# Redesigning an antibody Fv against a nonstructural protein

The target is a nonstructural protein, possibly a single domain of it.

Target sequence: MKVCYYSIKDNVSGHFGPLVSAINDDVAKREIRSLVSLPDSPFSKYPADYDLYYLGELNDETGTFESDVSFICSLVTVKPLEVIKFEKSDVSDTVQQ

Starting Fv, numbered sequentially along each chain: VH: EVKLHQSGAELVNPGASVKISCKAPGYDLTDFAIEWVKQRPGHGLEWIGEIDPGEGLTNYNEKFKDKATFTADTSSNTAYMQLSSLTSDDSAVYYCAKETTQYWGQGTTVTVSS VL: DIELTQSPSSMYASLGERVTITCKASQDVYKAFNWFQQKPGKSPKTLIYHSSKLQDGVPSRFSGSGSGQDYSLIISSLEFEDMGIYYCLQDALYPATFGGGTKLELK

Predicted structure:
Amino acid sequence: MKVCYYSIKDNVSGHFGPLVSAINDDVAKREIRSLVSLPDSPFSKYPADYDLYYLGELNDETGTFESDVSFICSLVTVKPLEVIKFEKSDVSDTVQQ
Amino acid sequence: EVKLHQSGAELVNPGASVKISCKAPGYDLTDFAIEWVKQRPGHGLEWIGEIDPGEGLTNYNEKFKDKATFTADTSSNTAYMQLSSLTSDDSAVYYCAKETTQYWGQGTTVTVSS
Amino acid sequence: DIELTQSPSSMYASLGERVTITCKASQDVYKAFNWFQQKPGKSPKTLIYHSSKLQDGVPSRFSGSGSGQDYSLIISSLEFEDMGIYYCLQDALYPATFGGGTKLELK
């Protein structure tokens, strides 16, 4: 299985934050979306100071890590959560619609 | 290689509805968002919105909020867009795409008879 | 909605020529910017994402650059297969929006 690793870079300090594991950029953005939605976090207050980076991927069969540090997006562009409009009324009992 | 496969062309009457499917064989639909795009000659390209089945989220372009409805069936790994109350303005090619429009489906032509 | 002003709307170019297509956003889009090519009767093919990242399988003669409101697609040496229509796209803010396209024809 492919597992990718990401980090938020603080452009003011130049430091990369803790690792975030995800299988792709969209899943990584989900994890970050919750952080930018917190009302008092630095990510919600100063999203333009932070960038999401891809760092590399782990091959879980060989244990090898292939690093590739590359820019993904500014946290400004990580759009906040919208209230569910998911059309699953026929197949899901867990979402109120 | 990432491939998105859409359902075939539709010829429909005004006022009817149509449901377009989008599949991503070899990929789990809960691992990414699916976006929908309309292309019409003289009107360019328009983003209709997106569905994230893993999060249970949808985001609609306000222009299409009363026109398009997104659903997904994770057991069949298929995303759907339903277009309702069809008019000639809805005649277009519709694309699904994933990963911030990095990968595109082949398109589905919808023709609304006048 | 963010408007993307793409230039030129059409152009003719010779084989081997350097081609530059530009796109200006009505506000900062934070490099959330893609370029794609569409040939007649075909689906779009993404060339560049995140302003400057080359999509897998796209020739290295394609490159992208830009930040803020101003973005460019460059073809370093035009080939026969590069004819088609080129579009820009921003995915920074909802709704995502597209440029009007640039039709590239062989001289």
């Amino acid at each position: 299985m492919k597992v990718c690793y990401y980090s938020i870079k603080d452009n003011v300090s130049g430091h990369f934050g803790p690792l975030v594991s995800a299988i792709n950029d969209d899943v990584a953005k989900r994890e970050i979306r919750s952080l930018v939605s917190l009302p008092d976090s630095p990510f919600s207050k100063y999203p333009a100071d932070y960038d999401l980076y891809y760092l590399g991927e782990l091959n879980d069969e060989t244990g090898t890590f292939e690093s590739d540090v590359s820019f993904i997006c500014s946290l400004v562009t990580v759009k906040p959560l919208e209230v569910i409009k998911f059309e699953k009324s026929d197949v899901s009992d867990t979402v109120q619609q | 290689e990432v491939k998105l496969h859409q359902s075939g062309a539709e010829l429909v009457n005004p006022g009817a509805s149509v449901k377009i499917s989008c599949k991503a064989p070899g990929y789990d639909l809960t691992d990414f968002a699916i976006e929908w795009v309309k292309q019409r000659p003289g009107h360019g390209l328009e983003w209709i919105g997106e569905i994230d089945p893993g999060e249970g989220l949808t985001n609609y372009n306000e222009k299409f909020k009363d026109k398009a409805t997104f659903t997904a069936d994770t057991s069949s790994n298929t995303a759907y867009m339903q277009l309702s109350s069809l008019t000639s303005d809805d005649s277009a090619v519709y694309y699904c795409a994933k990963e911030t429009t990095q990968y595109w489906g082949q398109g589905t032509t919808v023709t609304v008879s006048s | 909605d963010i408007e993307l002003t793409q230039s030129p709307s059409s152009m003719y170019a010779s084989l081997g020529e350097r081609v530059t297509i530009t796109c200006k956003a009505s506000q900062d889009v934070y490099k959330a910017f893609n370029w794609f090519q569409q040939k007649p009767g075909k689906s779009p093919k993404t060339l560049i994402y995140h302003s400057s990242k080359l999509q897998d399988g796209v020739p290295s003669r394609f490159s992208g650059s830009g930040s803020g409101q101003d973005y460019s697609l460059i073809i370093s040496s035009l080939e026969f297969e590069d004819m088609g229509i080129y579009y820009c796209l921003q995915d920074a803010l909802y709704p995502a929006t597209f440029g009007g396209g640039t039709k590239l024809e062989l001289k």

All structures and binding effects described here come from computation, not measurement.

## 1. VH A33F and VL L93F

Together, VH A33F and VL L93F are predicted to strengthen binding greatly. VH Ala33 offers target Asp26 just a backbone hydrogen bond; Phe33 keeps that bond and adds a ring against the same residue. VL Leu93 only grazes target Lys79, whereas Phe93 rests on the hydrophobic side chain of target Val76.

The Fv shifts, bringing VH Leu57 against target Ile84 and breaking the salt bridge from VL Asp91 to target Lys79. The added packing plausibly outweighs that loss, though neither phenylalanine can be credited alone. This variant becomes the current lead.

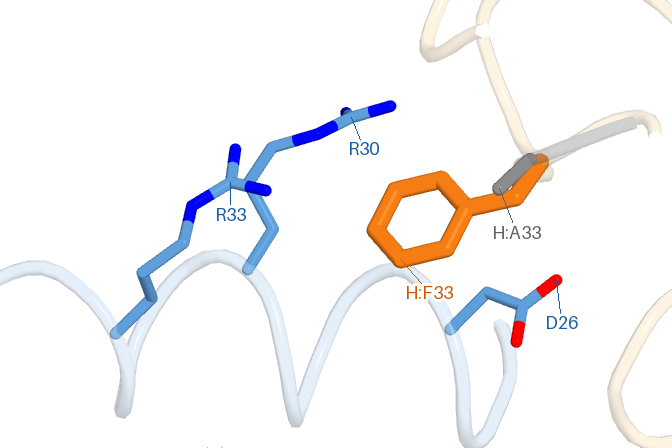
VH A33F beside target Asp26, Arg30 and Arg33, with the old side chain in gray, the new one in orange and target residues in blue. Dashes in these pictures mark polar contacts in a single prediction; a bond that most other predictions lack is treated as absent in the text.

## 2. VH E55D/E99N and VL K53D/Y94H

The predicted effect of VH E55D/E99N with VL K53D/Y94H is strongly negative. In the current lead, VH Glu55 lies against target Arg30 and VL Tyr94 against target Lys79, while VH Glu99 and VL Lys53 just reach target Asp26 and Ser70, respectively. Shorter side chains at VH 55 and VL 94 may give up packing, but the variant cannot be placed reliably on the target, so this is conjecture. The lead stays.

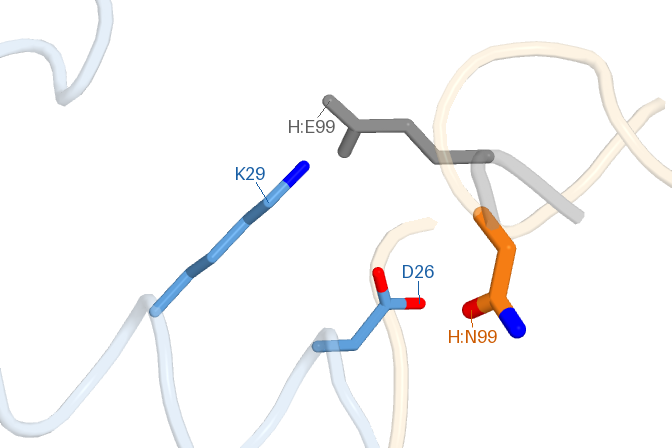
VH E99N near target Asp26 and Lys29, with the variant overlaid on the earlier design's pose.

## 3. VH L57Q/T58R/N59L and VL H50F

Combining VH L57Q/T58R/N59L with VL H50F is predicted to diminish binding sharply. Beforehand, VH Leu57 meets target Ile84 and Phe86, with little contact from VH Thr58 or Asn59. VL His50 sits against target Ile72 and hydrogen-bonds to the target backbone at Phe71 and Ile72. A phenylalanine ring cannot make those bonds, which is one possible cost, but no dependable model of the complex emerges. All four replacements are dropped.

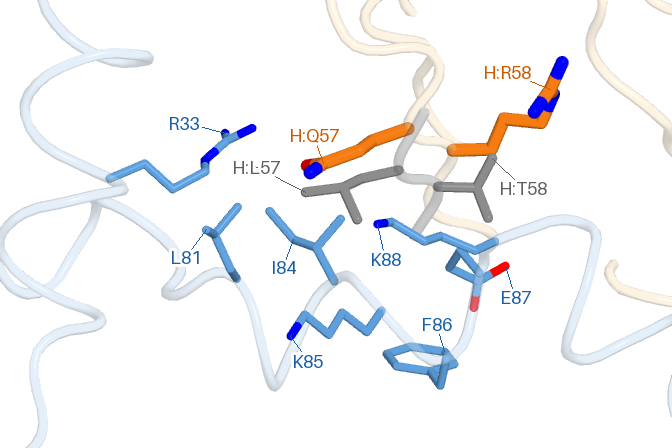
VH L57Q/T58R with target Arg33, Leu81 and the stretch from Ile84 to Lys88.

## 4. VH D31W/E55Y

VH D31W/E55Y is predicted to weaken binding. Locally, little looks amiss: VH Trp31 retains the aspartate's contact with target Ile23 and backbone hydrogen bond to target Asn24, while VH Tyr55 stays against target Arg30 and adds a hydrogen bond to target Glu31.

However, the Fv moves. Despite new packing around target Arg30 and Arg33, VH Asp52 loses its salt bridge to Arg33, and VL Lys31 leaves target Phe71. These indirect losses may explain the result, and the current lead is retained.

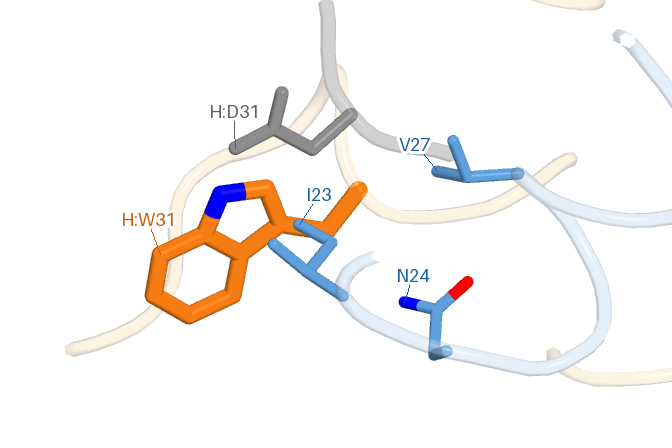
VH D31W beside target Ile23, Asn24 and Val27.

## 5. VH F33Y/T58I

With VH F33Y/T58I, predicted binding is essentially unchanged. VH Tyr33 still leans on target Asp26 and now touches and hydrogen-bonds to target Arg33, but the backbone bond to Asp26 disappears as the pose adjusts. VH Ile58 meets target Glu87, which threonine only brushes. Gains and losses appear to cancel, and neither replacement is kept.

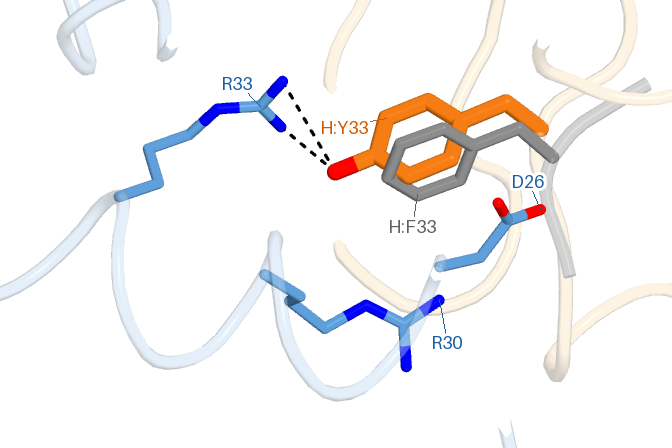
VH F33Y among target Asp26, Arg30 and Arg33.

## 6. VH N59L and VL F93L

This step pairs VH N59L with the reversion VL F93L, and the predicted effect is negative. VH Leu59 finds target Leu81, where asparagine has no lasting contact, but VL Leu93 scarcely reaches target Val76. As the Fv shifts, VL Ala92 and Tyr94 lose target Thr77 and Lys79, and VH Leu57 loses target Ile84. This suggests that VL Phe93 helps seat its whole loop, and it remains in the current lead.

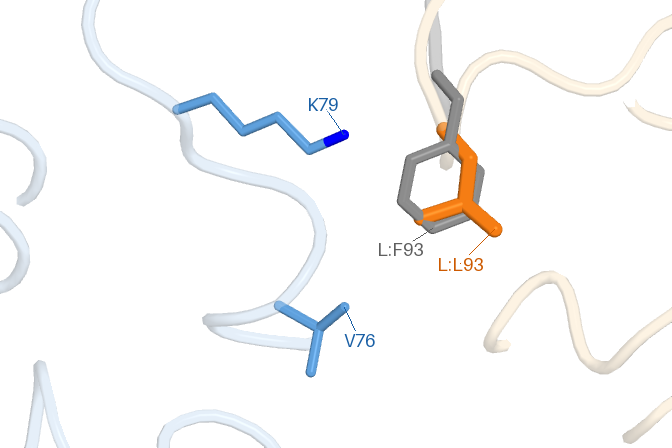
VL F93L near target Val76 and Lys79.

## 7. VH D52S and VL Y30T

VH D52S with VL Y30T is predicted to weaken binding severely. In the current lead, VH Asp52 forms salt bridges with target Arg30 and Arg33, and VL Tyr30 spreads across target Ser74, Val76 and Thr77. Serine lacks the charge and threonine the broad ring, so either could be costly. The variant has no trustworthy bound structure and is set aside.

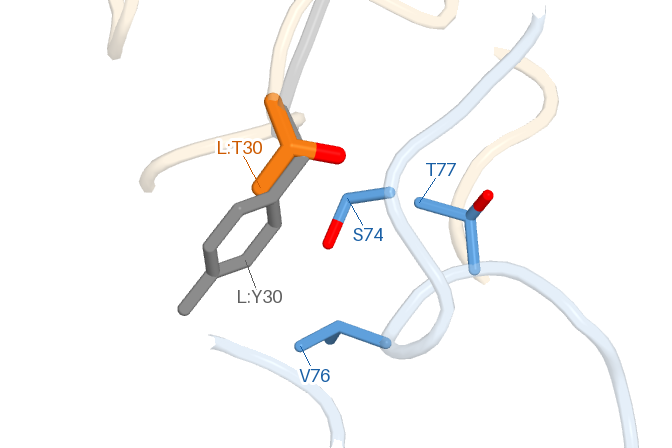
VL Y30T superimposed on the earlier design's pose, with target Ser74, Val76 and Thr77.

## 8. VH D31W/T100D

VH D31W/T100D is predicted to boost binding. VH Thr100 only skims target Asp26 and Lys29, whereas Asp100 forms a salt bridge with Lys29, at the price of sitting near the like-charged Asp26. VH Trp31 preserves the contacts with target Ile23 and Asn24, and a shift brings VH Leu57 onto target Leu81.

Since D31W also appears in the unfavorable step 4, the new salt bridge is a tempting explanation, although T100D is not tested alone. Both replacements enter the current lead.

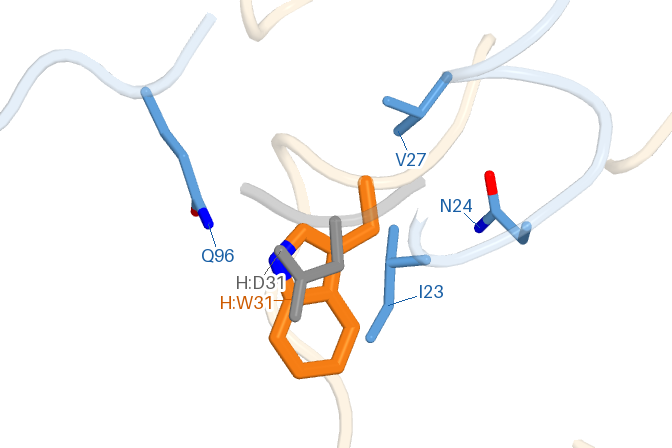
VH D31W with target Ile23, Asn24, Val27 and Gln96.

## 9. VH D52N/T58V and VL Y30Q/Y94D

For VH D52N/T58V with VL Y30Q/Y94D, the predicted effect is large and negative. Asparagine removes the charge that pairs VH Asp52 with target Arg30, while VH Thr58 has little contact to lose. The VL replacements remove the rings covering target Ser74, Val76, Thr77 and Lys79. Lost charge and aromatic surface are both plausible causes, but the variant's placement is too uncertain to say more. The current lead stands.

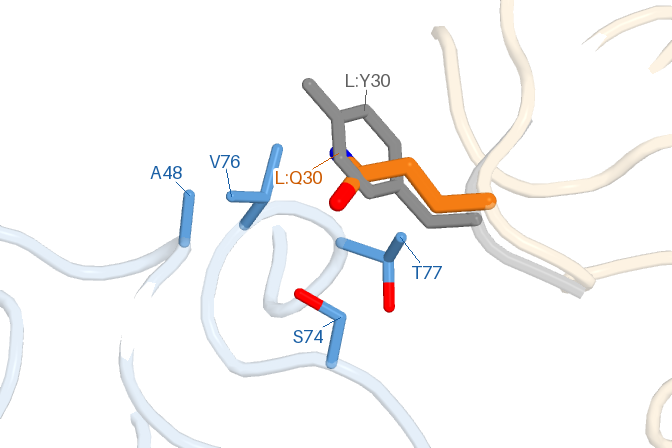
VL Y30Q overlaid on the earlier design's pose, near target Ala48, Ser74, Val76 and Thr77.

## 10. VL A32L/H50T

VL A32L/H50T is predicted to diminish binding greatly. VL Ala32 sits at the edge of target Thr77, where leucine may be too bulky, and threonine may fail to reach target Ile72 as VL His50 does. Without a credible bound model, neither idea can be checked. As in step 3, a variant lacking VL His50 is discarded.

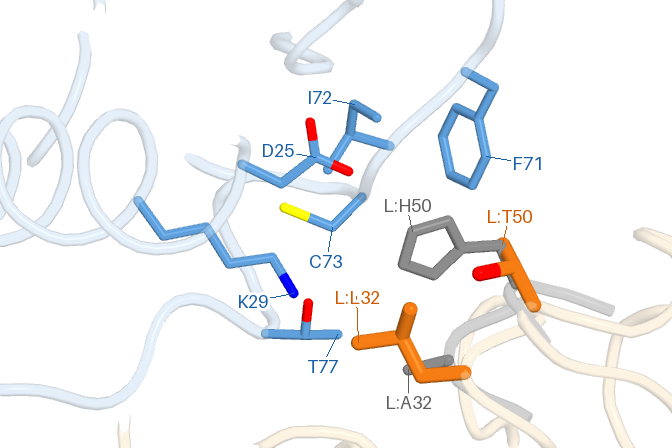
VL A32L/H50T with nearby target residues, including Phe71, Ile72 and Thr77.

## 11. VH F32D and VL Y30P/A92I/F93W

Introducing VH F32D and VL Y30P/A92I/F93W is predicted to weaken binding drastically. VL Tyr30, Ala92 and Phe93 together cover the target patch around Val76 and Thr77. Proline strips away a ring there, while isoleucine and tryptophan add bulk that may not fit. VH Phe32 lightly touches target Asn24 and Asp26, so an aspartate could also bring repulsion. The new contacts cannot be modelled reliably, and the current lead is unchanged.

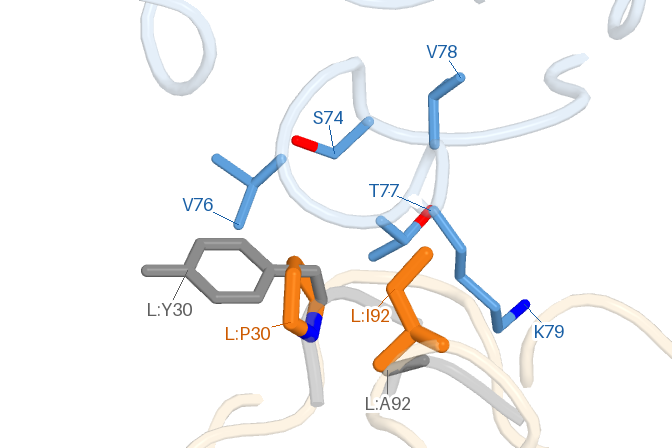
VL Y30P/A92I placed on the earlier design's pose, beside target Ser74 and Val76 through Lys79.

## 12. VH E55Y/L57Q/N59A/T101F

The predicted effect of VH E55Y/L57Q/N59A/T101F is positive. VH Tyr55 takes over the glutamate's place against target Arg30, and aromatic rings generally suit arginine's flat, charged end. VH Gln57 keeps leucine's contacts with target Leu81 and Val83 and adds Glu82, perhaps because a long polar side chain suits this mixed surface. VH 59 remains peripheral, and VH 101 has no persistent contact before or after.

All four pass into the current lead, with no way to divide the credit. It now contains both replacements from step 4, showing how much their effect can depend on the surrounding sequence.

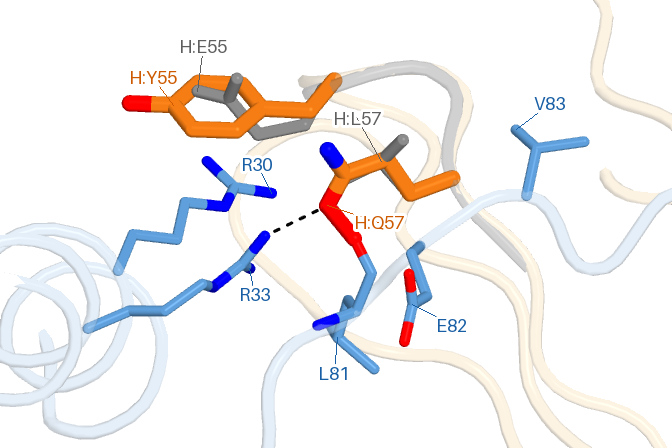
VH E55Y/L57Q with target Arg30, Arg33, Leu81, Glu82 and Val83, the old binder overlaid on the new pose.

## 13. VH E99K and VL F93Q

VH E99K plus VL F93Q is predicted to diminish binding. VH Glu99 hardly meets target Asp26, while Lys99 puts a positive charge close to target Lys79. VL Gln93 gives up the phenylalanine's contact with target Val76, and VL Ala92 slips off target Thr77, echoing step 6. In the shifted pose, VH Lys98 gains a salt bridge to target Asp26, apparently too little to compensate. Neither replacement is adopted.

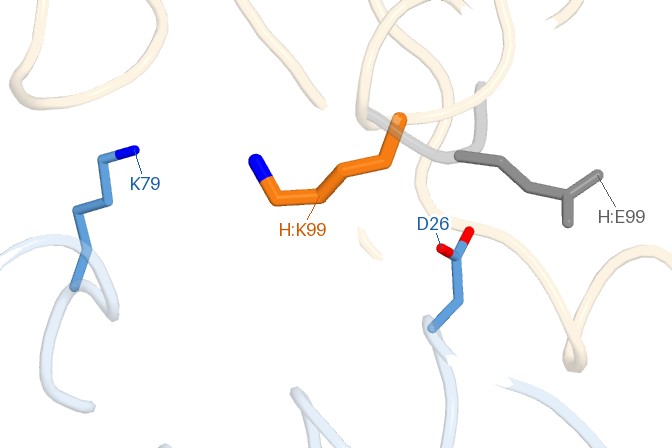
VH E99K with target Asp26 and Lys79.

## 14. VL A92Q/Y94D

VL A92Q/Y94D has a strongly negative predicted effect. In the current lead, VL Ala92 fits against target Thr77 and VL Tyr94 against target Lys79. Glutamine may crowd the first site, and aspartate, though opposite in charge to lysine, sacrifices the ring at the second. No convincing bound arrangement is found, so these remain inferences, and the pair is dropped.

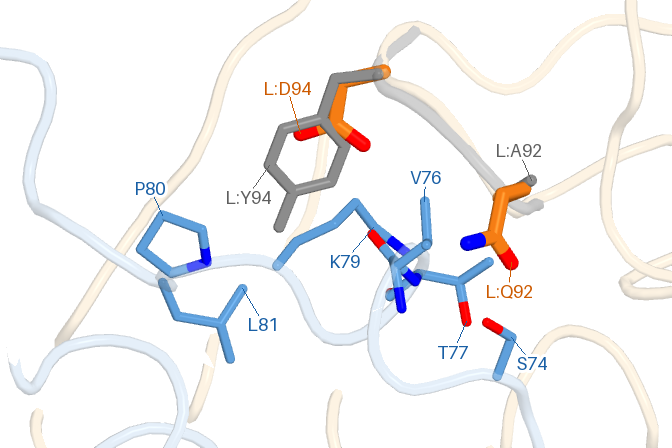
VL A92Q/Y94D superimposed on the earlier design's pose, with target residues including Val76, Thr77 and Lys79.

## 15. VH E50F/T58L and VL F93T/Y94D

Together, VH E50F/T58L and VL F93T/Y94D are predicted to weaken binding. VL Asp94 trades tyrosine's packing for a salt bridge with target Lys79, but VL Thr93 loses hold of target Val76. VH 50 switches from target Leu81 to Lys79, and VH 58 stays marginal.

The first VH binding loop also resettles. It gains contacts with target Val27 and Arg30, and VH Phe32 meets target Asp26, but VH Trp31 loses its bond to target Asn24 and VH Phe33 leaves Asp26. The new interactions seem not to repay these losses, and the current lead holds.

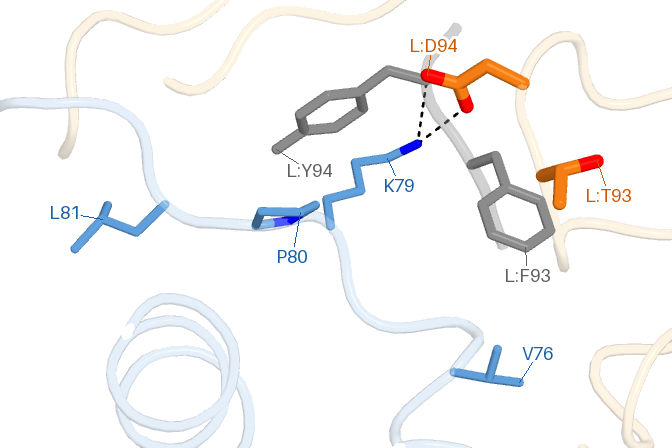
VL F93T/Y94D beside target Val76, Lys79, Pro80 and Leu81.

## 16. VH E99H and VL Y94W

The predicted effect of VH E99H with VL Y94W is roughly neutral. VL Trp94 lies against target Lys79 much as tyrosine does, suggesting that another large ring is tolerated. VH His99 engages target Asp26 more fully than glutamate and both contacts and hydrogen-bonds to target Lys29, while a shift lets VH Lys98 form a salt bridge with Asp26. The contacts do not explain why these additions bring no gain. The current lead is kept.

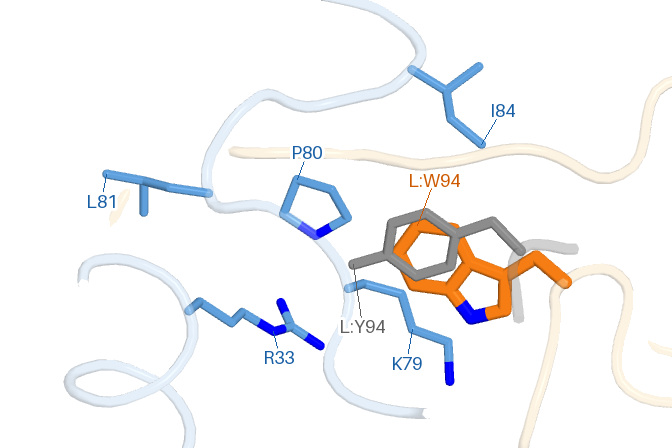
VL Y94W with target Arg33, Lys79, Pro80, Leu81 and Ile84.

## 17. VH W31Y/D52Q/T58F and VL V29N

VH W31Y/D52Q/T58F with VL V29N is predicted to diminish binding. VH Tyr31 keeps tryptophan's contacts and adds target Val27, and VH Phe32 settles against target Asn24. VH 58 and VL 29 make little contact in either form. The likelier cost is at target Arg30, which loses both its salt bridge to VH Asp52 and, as the Fv moves, its backbone hydrogen bond with VH Thr30. These replacements are not retained.

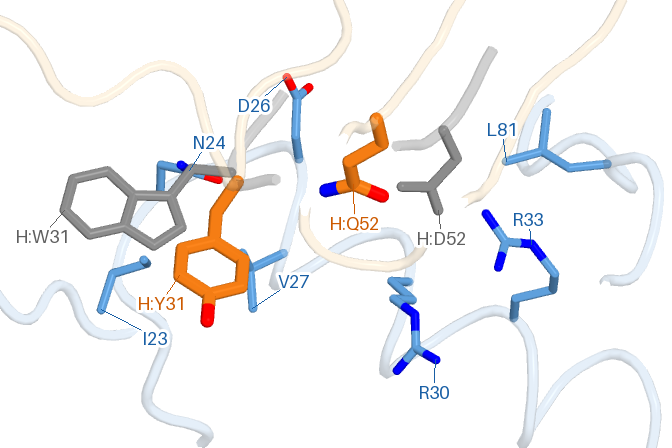
VH W31Y/D52Q among target residues including Ile23, Asn24, Asp26, Val27 and Arg30.

## The resulting design

The best design is the lead from step 12, carrying VH D31W/A33F/E55Y/L57Q/N59A/T100D/T101F and VL L93F. It is predicted to bind far more strongly than the starting Fv, with moderate confidence in the modelled interface.

Final Fv: VH: EVKLHQSGAELVNPGASVKISCKAPGYDLTWFFIEWVKQRPGHGLEWIGEIDPGYGQTAYNEKFKDKATFTADTSSNTAYMQLSSLTSDDSAVYYCAKEDFQYWGQGTTVTVSS VL: DIELTQSPSSMYASLGERVTITCKASQDVYKAFNWFQQKPGKSPKTLIYHSSKLQDGVPSRFSGSGSGQDYSLIISSLEFEDMGIYYCLQDAFYPATFGGGTKLELK

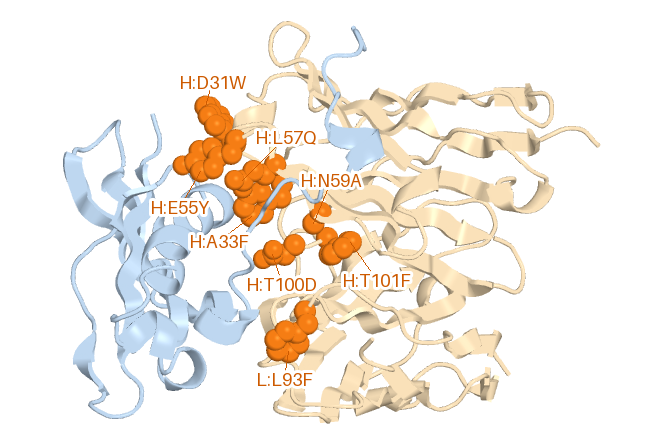
The whole final complex, with the target in pale blue, the binder in pale orange and side chains that differ from the start as orange spheres.

## What this target wants from a binder

Every step changes several residues, so preferences at single positions are inferences.

Along target Ile23 to Arg30, the predictions favor aromatic packing combined with well-placed acids. Phenylalanine or tyrosine at VH 33 covers target Asp26, VH Asp52 pairs with target Arg30, and VH Asp100 pairs with target Lys29. VH Trp31 and Tyr55 fit against target Ile23 and Arg30, though their value depends on context. At target Leu81 to Val83, either leucine or glutamine can serve at VH 57.

Along target Phe71 to Lys79, the predictions favor rings: VL His50 at Ile72, VL Tyr30 across Ser74, Val76 and Thr77, VL Phe93 at Val76, and tyrosine or tryptophan at VL 94 against Lys79. A small alanine at VL 92 completes the fit against target Thr77.

The predictions argue against neutralizing VH Asp52, replacing VL Tyr30, His50 or Phe93, enlarging VL Ala32 or Ala92, and putting lysine at VH 99 near target Lys79. They also disfavor every variant with aspartate in place of the ring at VL 94, even when it forms a salt bridge.